# Substitutions in a nanobody against a MarR-type protein

The target is an HTH marR-type domain-containing protein from Hyphomicrobiales: MVRREDTESDRVGDLAAGDFELFRHLPHLLRRAHFEAEALFPLVYGEEVTSRQLALLTAVGQRPGLSQSAVAQQIGIDLNTCSDLVARLVAKKLLRRERSQIDGRTYALHLAPKGGRAFEEGIEKAAAYRESVSRRLTPAEHERLVVLLRRLLGLESSKL

The starting nanobody, numbered sequentially along its chain, is: QVQLVESGGGLVQAGGSLRLSCAASGYLENILIMGWFRQAPGKEREGVAAMEWEGDITLYADSVKGRFTISRDKGKNTVYLQMDSLKPEDTATYYCAAMKISDDDEVRVHWGQGTQVTVSS

The predicted pose of the binder on its target:
Amino acid sequence: MVRREDTESDRVGDLAAGDFELFRHLPHLLRRAHFEAEALFPLVYGEEVTSRQLALLTAVGQRPGLSQSAVAQQIGIDLNTCSDLVARLVAKKLLRRERSQIDGRTYALHLAPKGGRAFEEGIEKAAAYRESVSRRLTPAEHERLVVLLRRLLGLESSKL
Amino acid sequence: QVQLVESGGGLVQAGGSLRLSCAASGYLENILIMGWFRQAPGKEREGVAAMEWEGDITLYADSVKGRFTISRDKGKNTVYLQMDSLKPEDTATYYCAAMKISDDDEVRVHWGQGTQVTVSS
């Protein structure tokens, strides 16, 4: 592949380092925002569950009976990662899985009683966590950011 | 690895004050937040106070707002927890924590050994 530095500096794509602004680069901003949210999570939720474990419990609590593949898709992780999370949550007695009555080769996921309490507590604390993550934003800016992120990710209708 | 060493714990009467210190050493890169957690016997570890390592924002549990103050001295890589108007309910082991980005691009919590705070009535 021909390197673009063999041509003069130009305004298209392959810019010199002086034109690049890391703190305006969206992929970098997303990475930074993710790390800050992860750092705030234990302050609100403690360490009994990780943020991914709580997301999985929430998905199952809102839609009991989801398959592992449906949960993986909903929370945005690969199937192997999801399988490992499910196994850990079953071992912690937060989740239970049953073979599907329709397809005996898949599992339907349900909250165990301890998992139901974790899900309810997670919802009760969600506002505090959301406020900590978005503390530099007004409520209107927060909502606008959510709309834009959903559009970026190709999630459902652009209507709120 | 980051290493965290707490000091300043002890026994104090209700209404008294203590100041906890947490000296950080070792690999201090990529610390996002430093803070204090506590754990009373038979209870889960809970967040008490935290602050951004490079910013100005502080966060407090509702149970300690107005009584506890977190601060830092970046020149000494030390975080402090000033605890005023102490109540018997504040009795716990207090842990310093650093939430930092690790080499595998995961945020991990790094803990100190803990220091005991006992508030007598």

Every structure and binding outcome here is a computed prediction, not a measurement.

Design 1. Ile57Leu + Asp105Ser leaves predicted binding about level with the starting nanobody, which remains the parent. In CDR2, Ile57 lies against target Arg135 and Arg136, whereas leucine reaches only Arg135. In CDR3, serine gives up the salt bridge from Asp105 to target Arg31 and just grazes target Phe35. That bridge therefore seems dispensable in this setting.

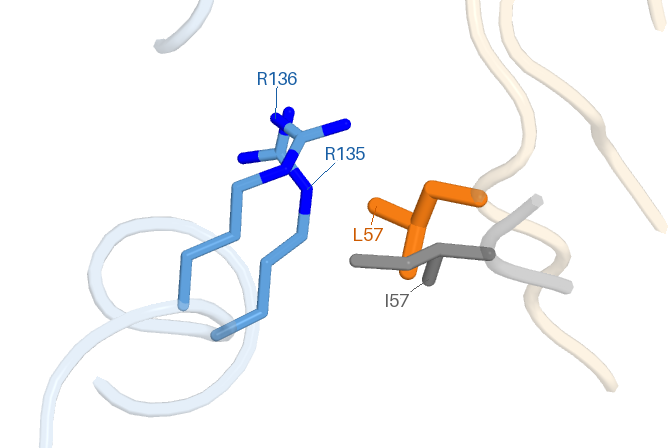
Ile57Leu beside Arg135 and Arg136, with the old side chain gray, the new one orange and target residues blue. Dashes in these pictures mark polar contacts in a single prediction; only those that persist from model to model count as bonds in the text.

Design 2. Ile57Thr + Val109Lys is predicted to bind worse, and the parent stays. Threonine keeps target Arg135 but loses Arg136. In CDR3, Lys109 retains valine's contact with target Pro42 and adds a salt bridge to target Glu47. An exposed charge pair often gains little over contact with water, so it may not repay the loss of two hydrophobic side chains.

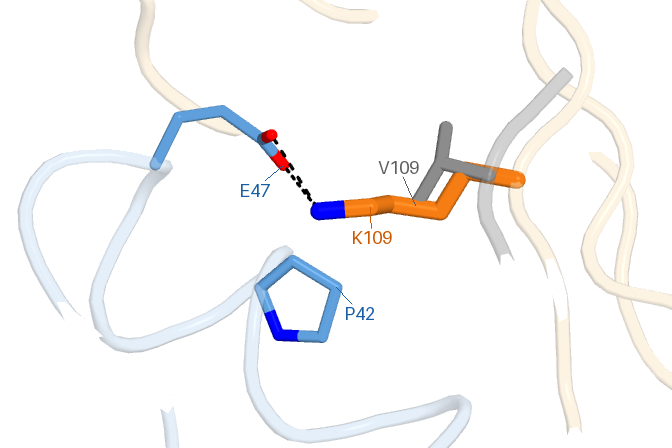
Val109Lys with target Pro42 and Glu47.

Design 3. With Ile33Arg + Ile101Ser, computed binding goes down sharply, and no reliable complex emerges. In the parent, Ile33 of CDR1 rests on target Ala39 and Leu40, and Ile101 of CDR3 on target Phe35. Putting charged and polar groups against these nonpolar surfaces is a plausible cause. Neither is kept.

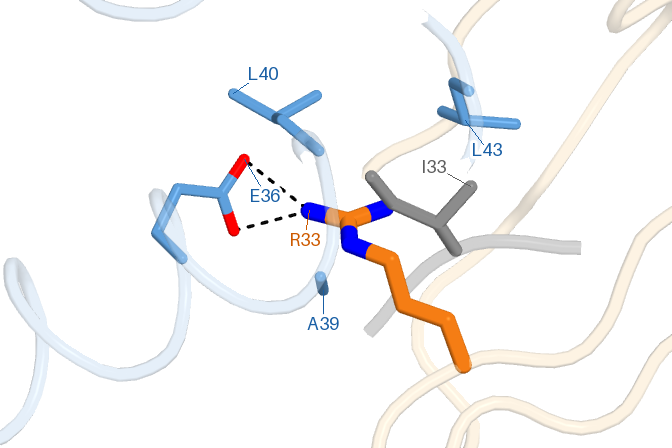
Ile33Arg near target Glu36, Ala39, Leu40 and Leu43.

Design 4. Ile57Tyr + Ile101Val is superior by the score and becomes the parent. Tyr57 lies against target Ser132 and Arg135, trading away the Arg136 contact, while the smaller Val101 still meets target Phe35. Binder Leu59 also gains a contact with target Leu43. An aromatic face suits the flat charged end of an arginine, which may help, although the two substitutions are not tested apart.

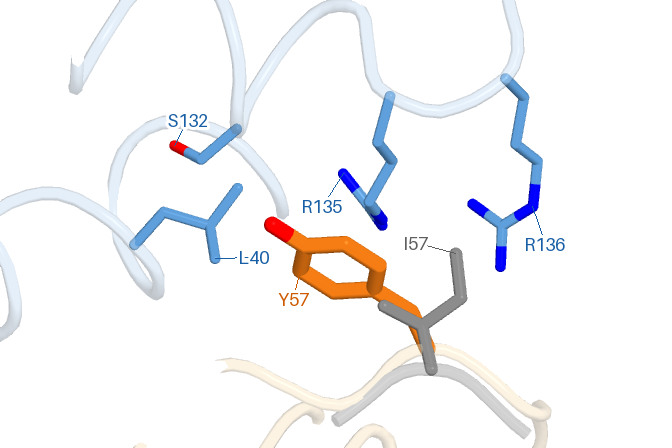
Ile57Tyr with target Leu40, Ser132, Arg135 and Arg136.

Design 5. Leu32Tyr + Tyr57Asn is predicted to bind far worse and is discarded, its placement on the target too uncertain to read. The parent's Leu32, in CDR1, fits against target Phe35 and Ala39, where tyrosine may be too bulky. Asparagine at 57 also removes the ring that covers target Ser132 and Arg135.

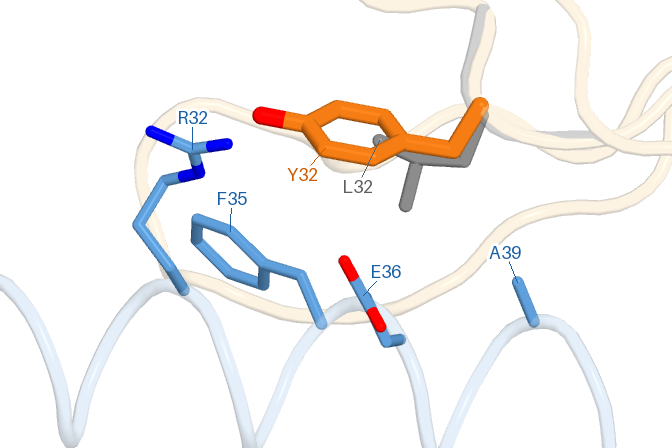
Leu32Tyr overlaid on the parent's pose, near target Arg32, Phe35, Glu36 and Ala39.

Design 6. Tyr57Phe + Val109Ile ties with the parent by the score and does not replace it. Phenylalanine meets the same target residues, Ser132 and Arg135, suggesting that the tyrosine hydroxyl adds little. Isoleucine at 109 rests on target Pro42 just as valine does.

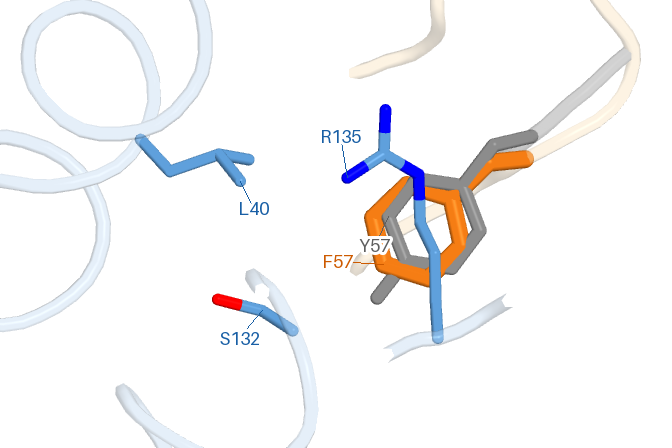
Tyr57Phe with target Leu40, Ser132 and Arg135.

Design 7. Leu32Pro + Asp105Tyr sends computed binding steeply down, leaving no dependable pose and the parent unchanged. Proline removes the leucine that touches target Phe35 and Ala39, and could distort CDR1. Tyrosine replaces a small acid, paired with target Arg31 and touching Phe35, with a large neutral ring. Either could be responsible.

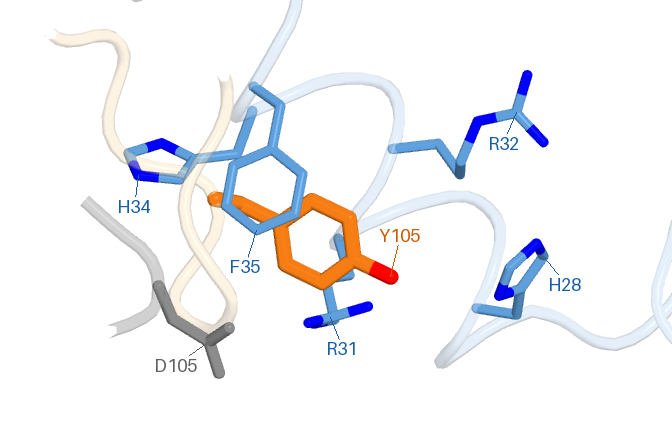
Asp105Tyr overlaid on the parent's pose, near target His28, Arg31, Arg32, His34 and Phe35.

Design 8. Tyr57Ile + Met99Gly is far inferior by the score and is dropped, as the model cannot settle on a complex. Isoleucine at 57 is tolerated in the starting nanobody, so suspicion falls mainly on glycine. Met99 in CDR3 spans target Ala39 and Leu43, and removing its side chain probably leaves a cavity and loosens the loop.

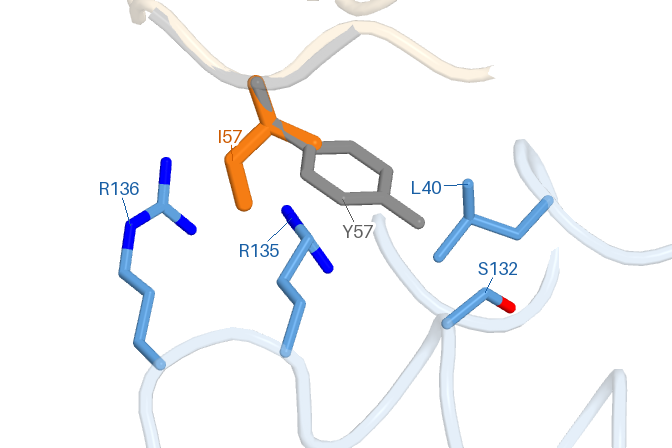
Tyr57Ile overlaid on the parent's pose, near target Leu40, Ser132, Arg135 and Arg136.

Design 9. Ile33Leu + Val109Ile is predicted to bind better and takes over as the parent. Leu33 keeps target Ala39 and Leu40 but lets go of Leu43, which Ile33 touches in the previous parent. Ile109 stays on target Pro42, and framework Arg45 gains a salt bridge to target Glu47. The contacts at the substituted positions do not explain the gain, which may reflect a small shift in how the nanobody sits.

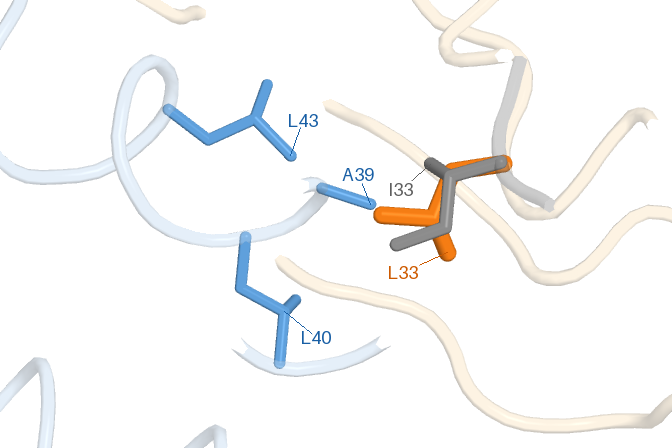
Ile33Leu with target Ala39, Leu40 and Leu43.

Design 10. With Leu33Trp + Glu54Asp + Leu59Trp, computed binding goes up, and all three are carried forward. Trp33 gives up target Ala39, keeps Leu40, reaches Arg135 and hydrogen-bonds to Glu36. In CDR2, Trp59 extends from target Leu43 to Val44, and Tyr57 picks up target Arg136. Position 54 has no lasting target contact with either acid. The tryptophans are the likelier contributors, since each offers a broad nonpolar face, and the ring NH at 33 can serve a neighboring carboxylate.

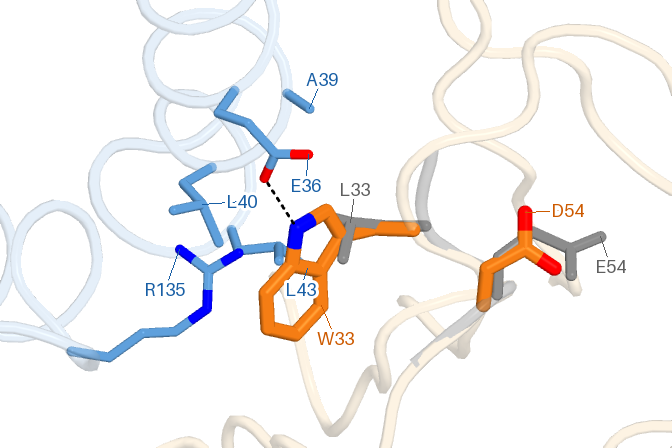
Leu33Trp + Glu54Asp, with target Glu36, Ala39, Leu40, Leu43 and Arg135.

Design 11. Leu32Ala + Ala50Lys is predicted to bind much worse, yields no trustworthy pose and is set aside. Alanine at 32 is probably too short to cover target Phe35 and Ala39. Ala50 in CDR2 sits directly against target Leu43, so lysine would push a long, charged chain into a snug hydrophobic spot.

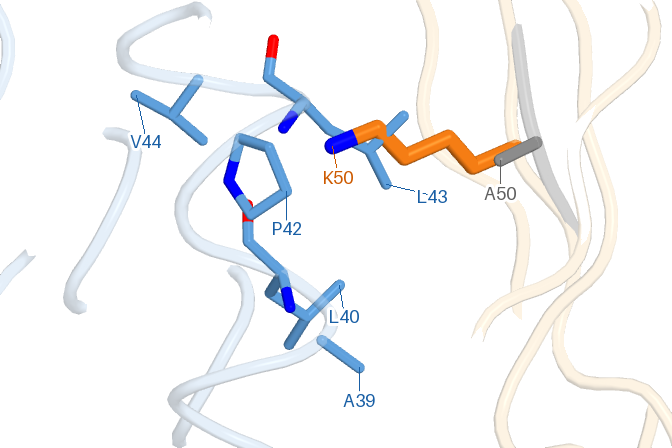
Ala50Lys overlaid on the parent's pose, near target Ala39, Leu40, Pro42, Leu43 and Val44.

Design 12. Val101Phe + Val107Pro is inferior by a wide margin in the score, so the parent stands. Phe101 spreads from target Phe35 to Glu36 and Ala39, while Pro107 in CDR3 keeps valine's contacts with Phe35, Glu38 and Ala39. However, binder Leu32 loses both its contacts, and Trp33 swaps its hydrogen bond to target Glu36 for one to the Ala39 backbone. The larger ring may crowd CDR1 away, though proline could also strain CDR3.

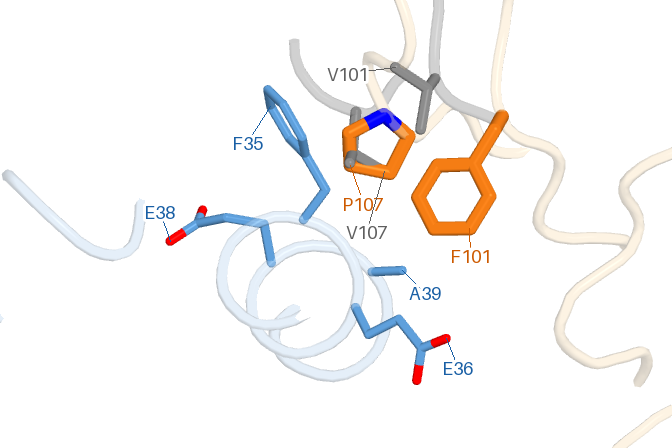
Val101Phe + Val107Pro with target Phe35, Glu36, Glu38 and Ala39.

Design 13. Val101Ile + Asp105Ile lowers computed binding and is not adopted. Ile101 still meets target Phe35, but Ile105 only brushes it and cannot pair with target Arg31. Binder Asp104 takes over that salt bridge and adds a backbone hydrogen bond. Since the bridge is replaced, and serine at 105 is tolerated in design 1, the cost may lie in a poorer fit of either isoleucine.

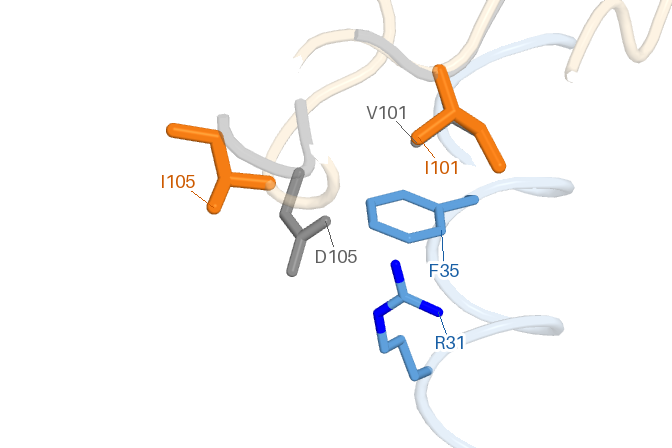
Val101Ile + Asp105Ile with target Arg31 and Phe35.

Design 14. Leu32Arg + Ile109Tyr is predicted to bind far worse and is rejected. The new arginine forms a salt bridge with target Glu36, but abandons Phe35 and Ala39 and approaches the target's own Arg32, a like charge. Tyr109 stays on target Pro42. Binder Met99 also loses target Ala39, and Val107 loses Phe35, so disrupted nonpolar packing appears to outweigh the new bridge.

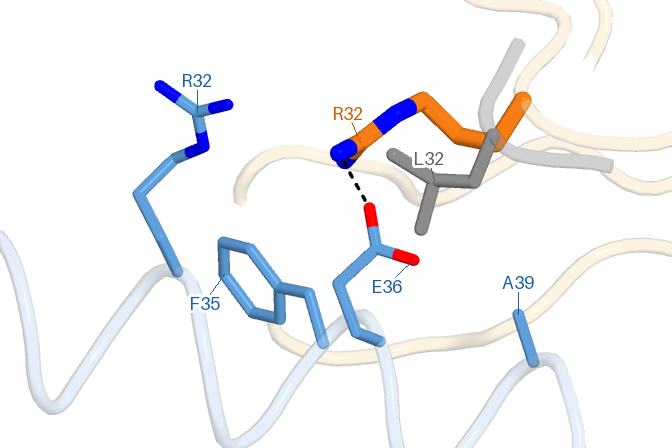
Leu32Arg with target Arg32, Phe35, Glu36 and Ala39.

Design 15. For Leu32Phe + Trp59Pro, computed binding drops heavily, and the parent is retained. Phe32 holds target Ala39 but not Phe35, while Pro59 loses target Val44 and scarcely reaches Leu43. Binder Trp33 shifts off target Glu36, Leu40 and Arg135 toward Leu43 and the Ala39 backbone. The damage seems to spread beyond the two substituted positions.

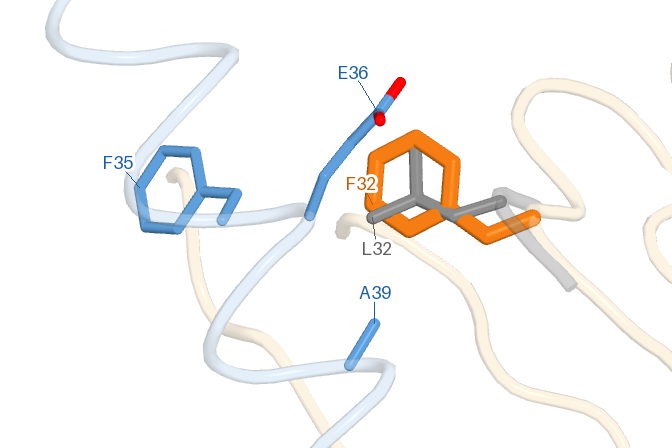
Leu32Phe with target Phe35, Glu36 and Ala39.

Design 16. Trp33Ile + Tyr57Ile + Trp59Leu, which restores three starting residues, is far inferior by the score and goes no further. Ile33 contacts target Ala39, Leu40 and Leu43, but loses Arg135 and the Glu36 hydrogen bond. Ile57 keeps both target arginines, Leu59 only skims Leu40 and Leu43, and the bridge from binder Arg45 to target Glu47 disappears. This supports the three aromatic residues as a group, without ranking them.

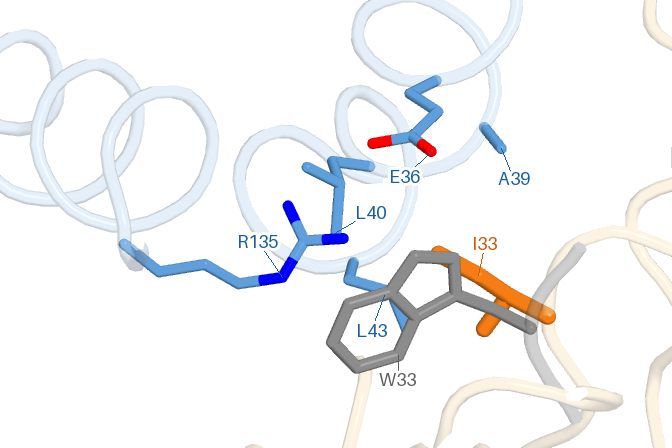
Trp33Ile with target Glu36, Ala39, Leu40, Leu43 and Arg135.

Design 17. Leu32Phe + Glu52Ser is predicted to bind much worse than the parent, which stays. This time Phe32 keeps both target Phe35 and Ala39. Serine in CDR2, however, forfeits the salt bridges from Glu52 to target Arg135 and Arg136, and Tyr57 loses Arg136 too. Leaving these arginines without an acid is a likely cost. Phenylalanine may share the blame, because Trp33 loses its bond to target Glu36 in both designs containing Phe32.

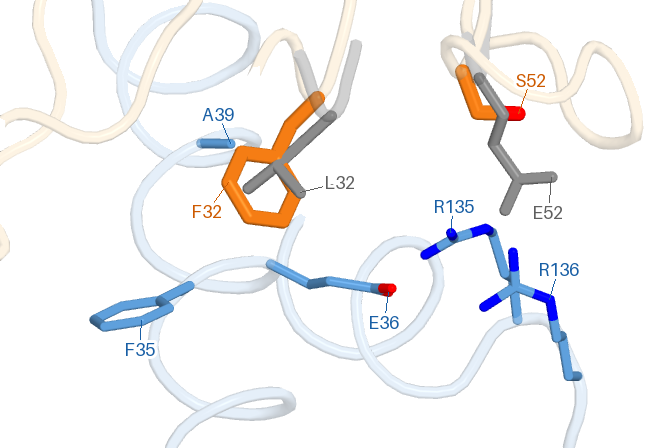
Leu32Phe + Glu52Ser with target Phe35, Glu36, Ala39, Arg135 and Arg136.

Design 18. Tyr57Pro + Asp105Thr brings a large fall in computed binding and is not kept. Pro57 still touches target Arg135 and Arg136, but offers less surface and may bend the CDR2 backbone. Thr105 loses the salt bridge to target Arg31 and hardly meets Phe35. Given the tolerance of serine at 105 earlier, proline is the stronger suspect, though the contacts alone do not explain so large a fall.

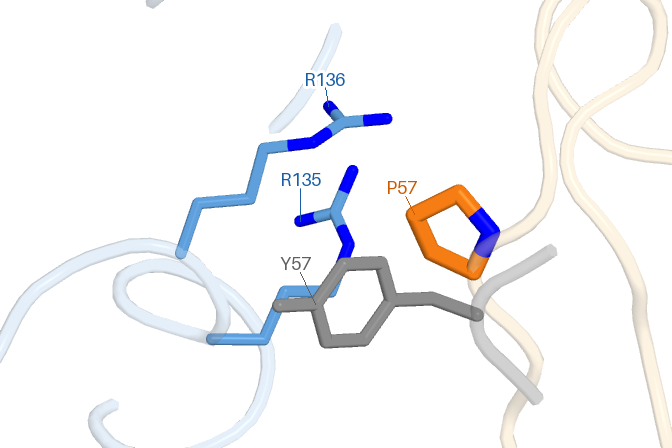
Tyr57Pro with target Arg135 and Arg136.

The best overall is design 10, which has a confidently modelled interface and is predicted to bind far better than the start. It carries Ile33Trp + Glu54Asp + Ile57Tyr + Leu59Trp + Ile101Val + Val109Ile.

Its sequence is: QVQLVESGGGLVQAGGSLRLSCAASGYLENILWMGWFRQAPGKEREGVAAMEWDGDYTWYADSVKGRFTISRDKGKNTVYLQMDSLKPEDTATYYCAAMKVSDDDEVRIHWGQGTQVTVSS

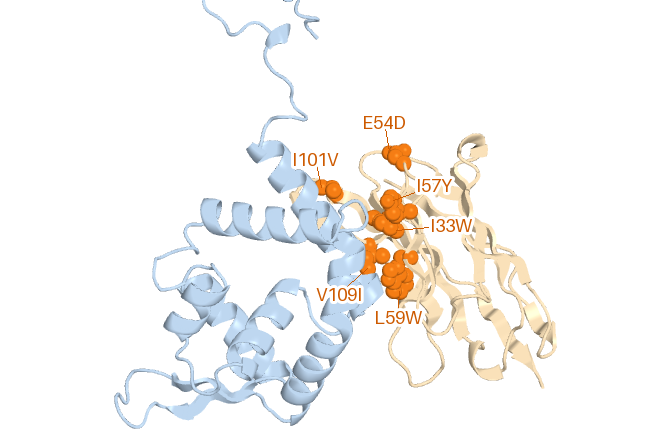
The final complex, with the target pale blue, the binder pale orange and side chains that differ from the start as orange spheres.

The predictions favor close nonpolar coverage of the target helix bearing Phe35, Ala39, Leu40, Pro42, Leu43 and Val44. On the binder, this means Leu32, Val101 and Val107 around Phe35, a small Ala50 and a long Met99 at Leu43, and valine or isoleucine at 109, beside framework Phe37, on Pro42. Large aromatic side chains are favored as a set: Trp33 between target Leu40 and Glu36, Trp59 over Leu43 and Val44, and tyrosine or phenylalanine at 57 against Arg135.

Among charged contacts, the predictions favor keeping binder Glu52 opposite target Arg135 and Arg136, while the bridge from Asp105 to target Arg31 looks more negotiable. They disfavor charges on the hydrophobic patch, even when a salt bridge results, as well as prolines at contact positions, removal of the Met99 side chain and a bulky ring at 101. Every design that replaces Leu32 scores far worse, making it a residue to preserve, although each of those designs also carries a second substitution.